# A helical minibinder against a Chryseobacterium DUF3828 protein

The binder covered a patch of strands and loops, bordered by a short stretch of helix, on a DUF3828 domain-containing protein from Chryseobacterium. The surface mixed hydrophobic side chains with small polar and charged ones.

Target sequence: MKQLFFCLSILLVFTSCKNKEAKPKTSTDAEITQKVNTLYTTYGKSSDVIYGKPITKDLFSNELEKTFQEAINISKADVEKVKKSDHPTDKPLLMEGSTFTSLYEGFTTYKIKSIDVTESTKPVGMMANVTVDFENSQVSPKITWTDTVHLVNAIDSGWKVDNITFSDKQAAGKDLKSNLQSFISGAKK

Starting binder, 65 residues: DELFEEFKKRAPDFKNREELLEEFFKLRQKYFKKNGLPDDPDNILLFYSIVYKRFGEPFLKEYFQ

Structures and outcomes alike were computed, with each effect judged by comparing predicted interfaces and nothing measured.

The binder's second helix lay against target E119, T121 and V124. Its third ran from target T28 across M126 to I155 and D156, and its fourth also reached I155. Every mutation was made on the binder, and each variant was compared with the best design so far, called the working design.

## 1. R28A

Binder R28, on the second helix, formed a salt bridge with target E119. Cut back to alanine, it left the variant far behind in the prediction. The binder could no longer be placed with confidence, which suggested that the charge pair helped fix its position.

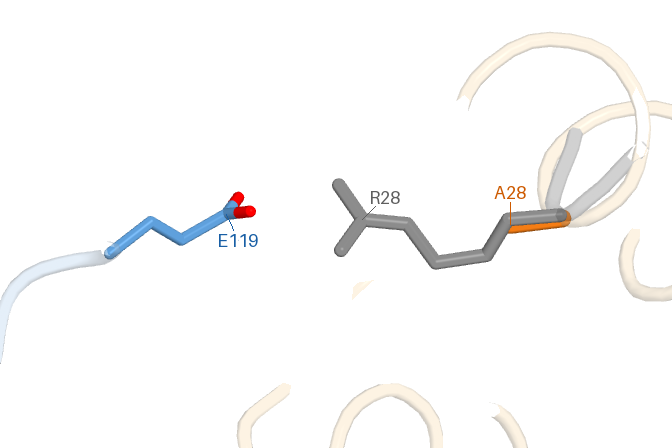
R28A beside target E119, with the variant laid onto the earlier pose, the old side chain gray, the new one orange and the target blue. Here and below, any dashes link polar atoms that lie close in one sampled model; some don't hold up in repeat predictions, and the text doesn't count them.

## 2. L21Y, D42F and V51T

Binder L21 rested on target T121, D42 hydrogen-bonded to the backbone and side chain of target T28, and V51 touched target I155. The triple variant came out behind, with no reliable pose. Phenylalanine cannot reproduce aspartate's hydrogen bonds, but either of the other mutations could also have contributed.

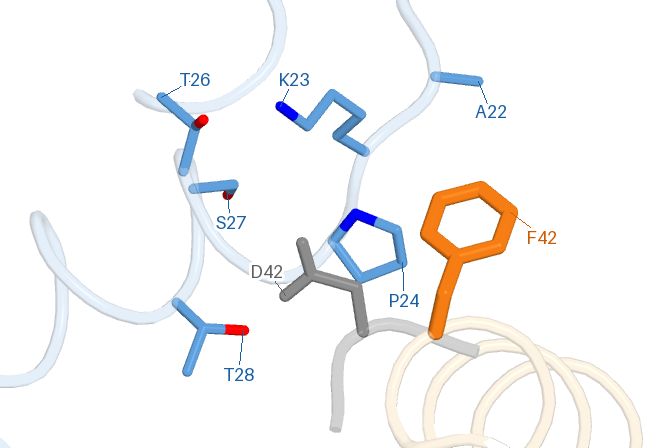
D42F with target A22, K23, P24, T26, S27 and T28.

## 3. R28N

Asparagine replaced the binder arginine paired with target E119. The prediction put this variant far behind the starting design and gave it no dependable placement. Polarity alone was apparently no substitute for arginine's reach and positive charge.

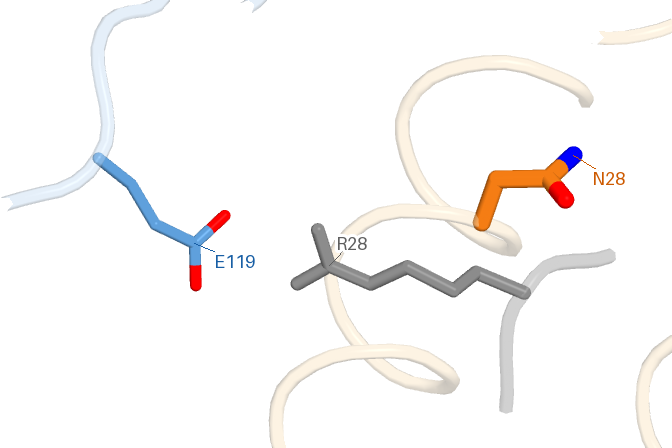
R28N near target E119, with the variant laid onto the earlier pose.

## 4. Y48H

On the third helix, binder Y48 lay against target G125, M126 and I155. Histidine came out ahead, and this variant became the working design.

H48 kept the same partners, while the contacts around it shifted. Binder F64 gained a backbone-to-backbone hydrogen bond with target V124, and binder F24 reached I155. Binder F25 left target T121, and binder D39 no longer sat near the like-charged target E119. The smaller ring may have let the neighboring helices settle better against the target loops.

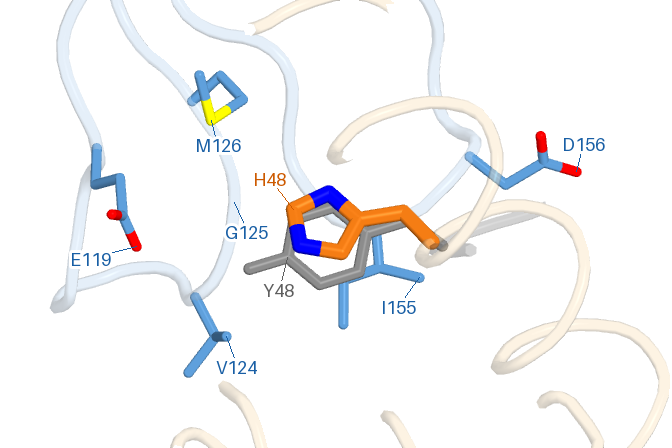
Y48H among target E119, V124, G125, M126, I155 and D156.

## 5. E6D

Binder E6, on the first helix, had no steady contact with the target. Shortening it to aspartate left the prediction about level, so the mutation was not kept. D6 also stayed clear of the target, as expected for a conservative change outside the interface, although binder D39 again approached target E119.

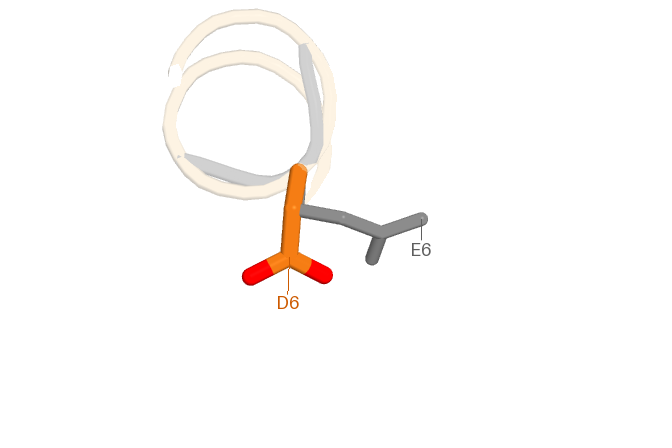
E6D, with the old binder laid onto the new pose and no target residue close enough to draw.

## 6. F64L

Binder F64, on the fourth helix, leaned on target V124 and I155 and shared a backbone hydrogen bond with V124. With leucine there, the variant came out ahead, and F64L joined Y48H in the working design.

L64 kept both the hydrogen bond and the packing with V124. It lost I155, as did binder F24, while binder F25 returned to target T121. A smaller hydrophobic side chain probably fitted more easily beside this loop.

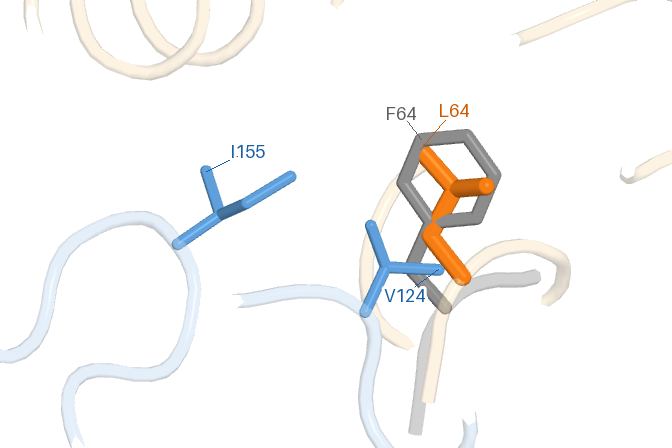
F64L beside target V124 and I155.

## 7. D42E

Binder D42, early in the third helix, touched target S27 and hydrogen-bonded to T28. Lengthening it by a methylene put the variant behind in the prediction.

E42 still bonded to T28 and added a hydrogen bond to S27, and binder S49 gained one to target D156. However, binder P41 lost target T28, and binder D39 moved near target E119. The longer acid may have preserved its bonds at the expense of close packing nearby.

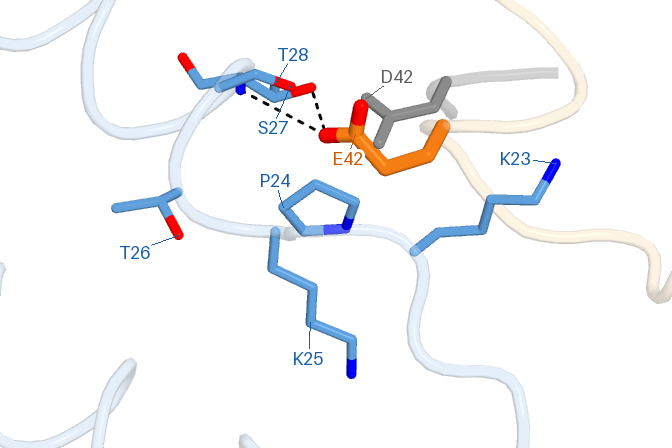
D42E with target K23, P24, K25, T26, S27 and T28.

## 8. P41W

Binder P41 sat against target T28 and V117 at the start of the third helix. The tryptophan variant fell far behind.

W41 spread over target K25, V117, T118, E119 and M126, and binder D40 reached target P24. Meanwhile binder I44 lost target E119, and binder L45 lost target T28 and W159. The bulky ring seemed to win its own contacts by levering the helix out of its seat.

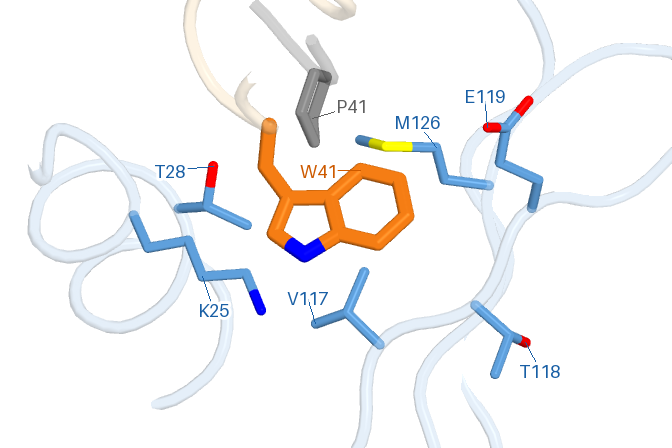
P41W with target K25, T28, V117, T118, E119 and M126.

## 9. H48M

Methionine replaced the binder histidine that lay on target G125, M126 and I155. It came out behind, and histidine stayed. M48 touched target V124 and I155 but left G125 and M126, while binder L45 traded target T28 for N153. A compact ring probably sat over G125 and M126 better than a flexible chain did.

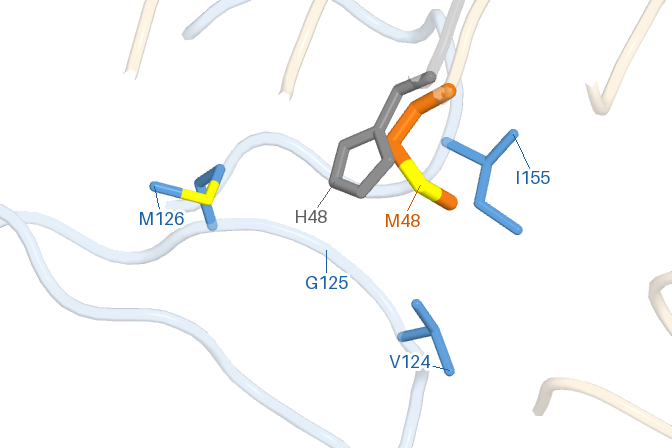
H48M with target V124, G125, M126 and I155.

## 10. Y52S, L60V and Q65G

Binder Y52 rested on target D156, L60 met target I155, and the terminal Q65 only grazed target K122 and P123. Together the mutations came out ahead in the prediction, and all three were carried forward.

S52 stayed against D156 and added a hydrogen bond to it, V60 kept I155, and G65 remained marginal. Binder L64 now reached target I155, and binder R17 met target K122. Smaller side chains may have let this end of the binder sit closer, though this variant alone could not assign the credit.

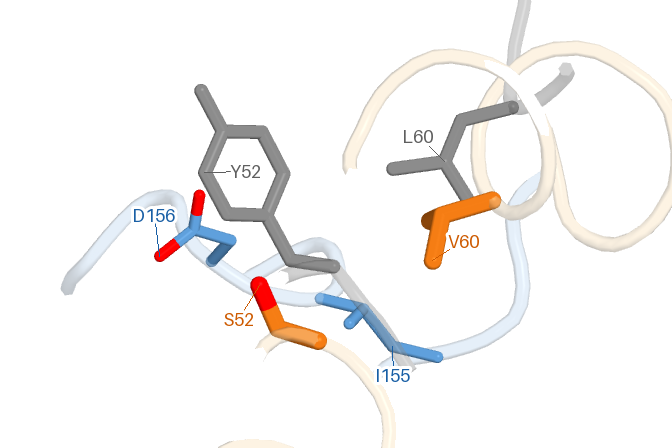
Y52S and L60V beside target I155 and D156.

## 11. F55L

Binder F55, late in the third helix, made no lasting contact with the target. Leucine finished roughly even with it and was not adopted. L55 found no partner either, so the position appeared to matter little to the interface.

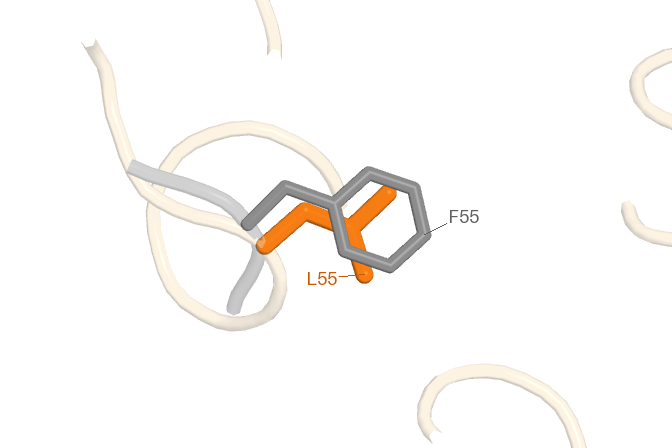
F55L, with no target residue near enough to draw.

## 12. R28Q, K33E and R54N

Of these basic binder residues, only R28 had a steady partner, target E119. The variant came out behind. The binder took a different pose, in which none of the new side chains held a contact. Losing the salt bridge was the likeliest cause, given the single mutations at R28, but the binder had also become considerably more negative.

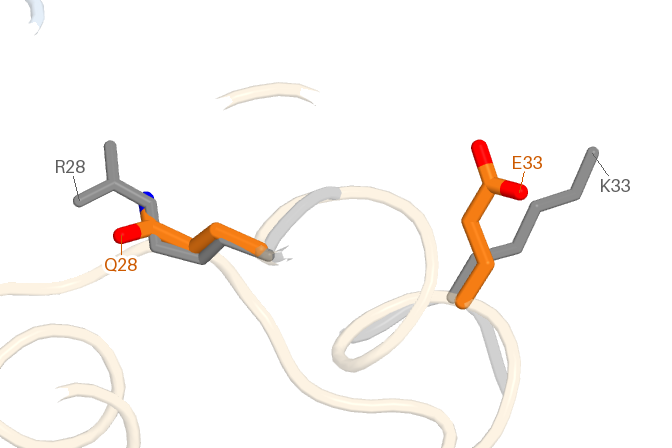
R28Q and K33E, with the old binder laid onto the new pose and no target residue within drawing range.

## 13. S52Y

Binder S52, hydrogen-bonded to target D156, was returned to tyrosine. The prediction was about level, and serine stayed.

Y52 lay against target I155 and D156 without the hydrogen bond. Binder D42 picked up target S27, and binder I44 lost target E119. Since the serine's bond proved dispensable, the gain in variant 10 probably owed more to L60V, Q65G or both.

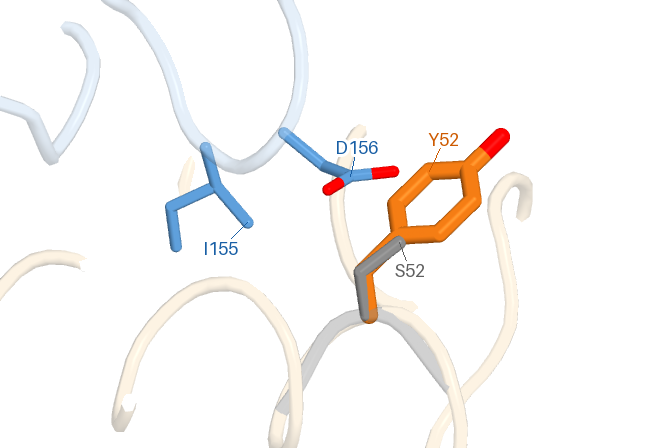
S52Y beside target I155 and D156, with the old binder laid onto the new pose.

## 14. F25Y, R28L and G65D

Binder F25 touched target T121, R28 paired with target E119, and G65 brushed target K122 and P123. This combination landed far behind the working design. The pose changed, leaving all three new residues without steady partners. Leucine's inability to pair with E119 was a plausible cause, though its effect was not isolated.

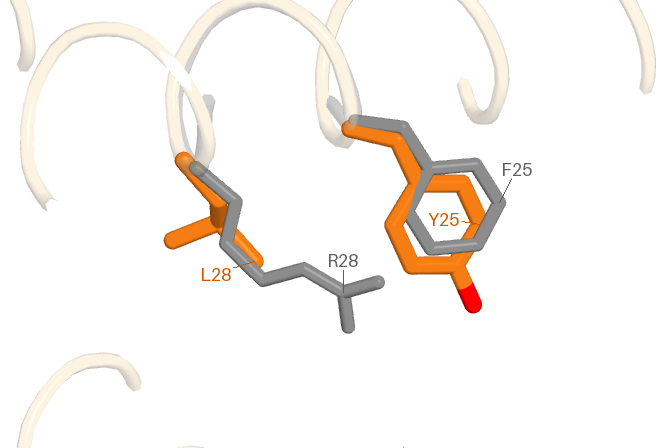
F25Y and R28L, with the old binder laid onto the new pose and no target residue close enough to show.

## 15. L64H

Binder L64 nestled against target V124 and I155, its backbone bonded to that of V124. Histidine came out far behind, and the prediction offered no trustworthy pose. Phenylalanine and leucine had both been accommodated here, so a polar ring was probably a poor match for these hydrophobic neighbors.

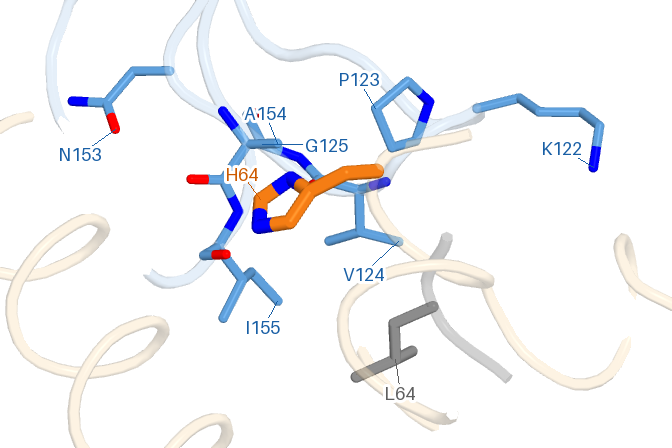
L64H with target K122, P123, V124, G125, N153, A154 and I155, the variant laid onto the earlier pose.

## 16. L45F

On the third helix, binder L45 sat among target T28, M126 and W159. Enlarging it to phenylalanine left the variant far behind in the prediction.

F45 kept the same partners, while binder P41 lost target V117 and binder R17 lost its packing against target K122. The ring may have crowded a snug site, but these modest changes did not explain the size of the drop.

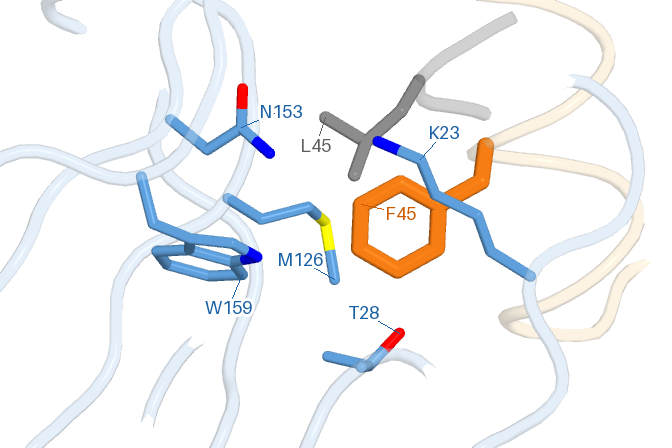
L45F among target K23, T28, M126, N153 and W159.

## 17. R28N

The mutation from variant 3 was made in the current working design, where binder R28 still paired with target E119. Once more it came out far behind. The binder adopted another pose, and N28 had no steady partner. The mutations gathered since then evidently could not compensate for the missing salt bridge.

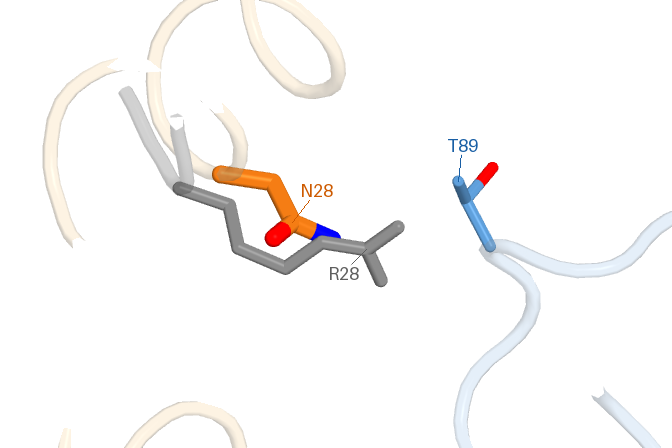
R28N with target T89, the old binder laid onto the new pose.

## 18. R28L, L45A and L64P

Binder R28 paired with target E119, L45 met target T28, M126 and W159, and L64 engaged target V124 and I155. Mutating all three put the variant far behind, without a credible pose. Lost charge, reduced packing and a proline in the fourth helix could each have hurt, and their effects could not be separated.

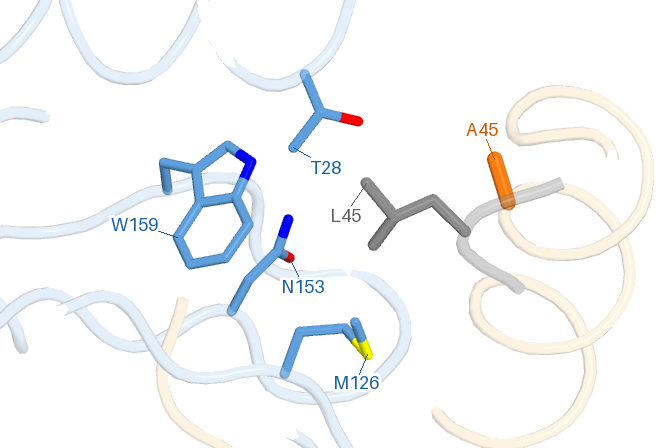
L45A with target T28, M126, N153 and W159, the variant laid onto the earlier pose.

## The final design and what the target wants

The best design was variant 10, carrying Y48H, Y52S, L60V, F64L and Q65G. It came out far ahead of the start in the prediction, with a confidently modelled interface.

Final binder: DELFEEFKKRAPDFKNREELLEEFFKLRQKYFKKNGLPDDPDNILLFHSIVSKRFGEPFVKEYLG

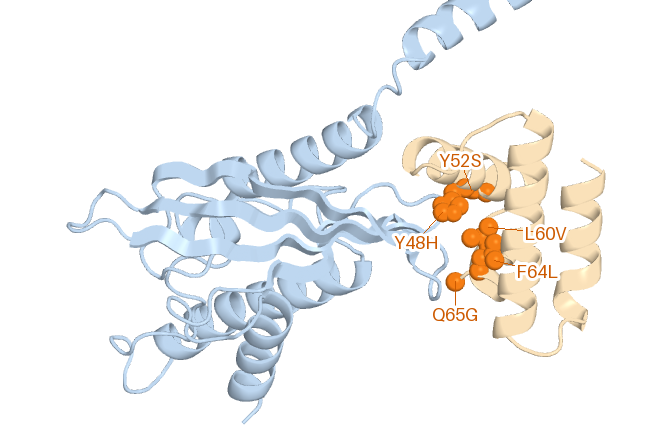
The whole final complex, with the target pale blue, the binder pale orange and the side chains that differ from the start as orange spheres.

The predictions favored a long, positive side chain at binder position 28, facing target E119. Every variant without that arginine fell behind, and its pose either changed or became uncertain. At binder position 42, the short aspartate was preferred to glutamate for hydrogen bonding with target T28.

For packing, the predictions favored moderate size. On the binder, that meant proline at 41 against target T28 and V117, leucine at 45 against T28, M126 and W159, and histidine at 48 over G125, M126 and I155. Leucine was preferred at 64, where it met target V124 and I155 and bonded to the V124 backbone. Binder R17, L21, F24, F25, I44 and V60 completed the interface but were never tested alone. Position 52 accepted serine or tyrosine, and positions 6 and 55 tolerated conservative changes.

The changes to avoid, by these predictions, were neutralizing binder position 28, adding aromatic bulk at 41 or 45, lengthening the acid at 42, and placing methionine at 48 or a polar ring at 64. Extra contacts made by one side chain were no advantage when its neighbors lost their fit.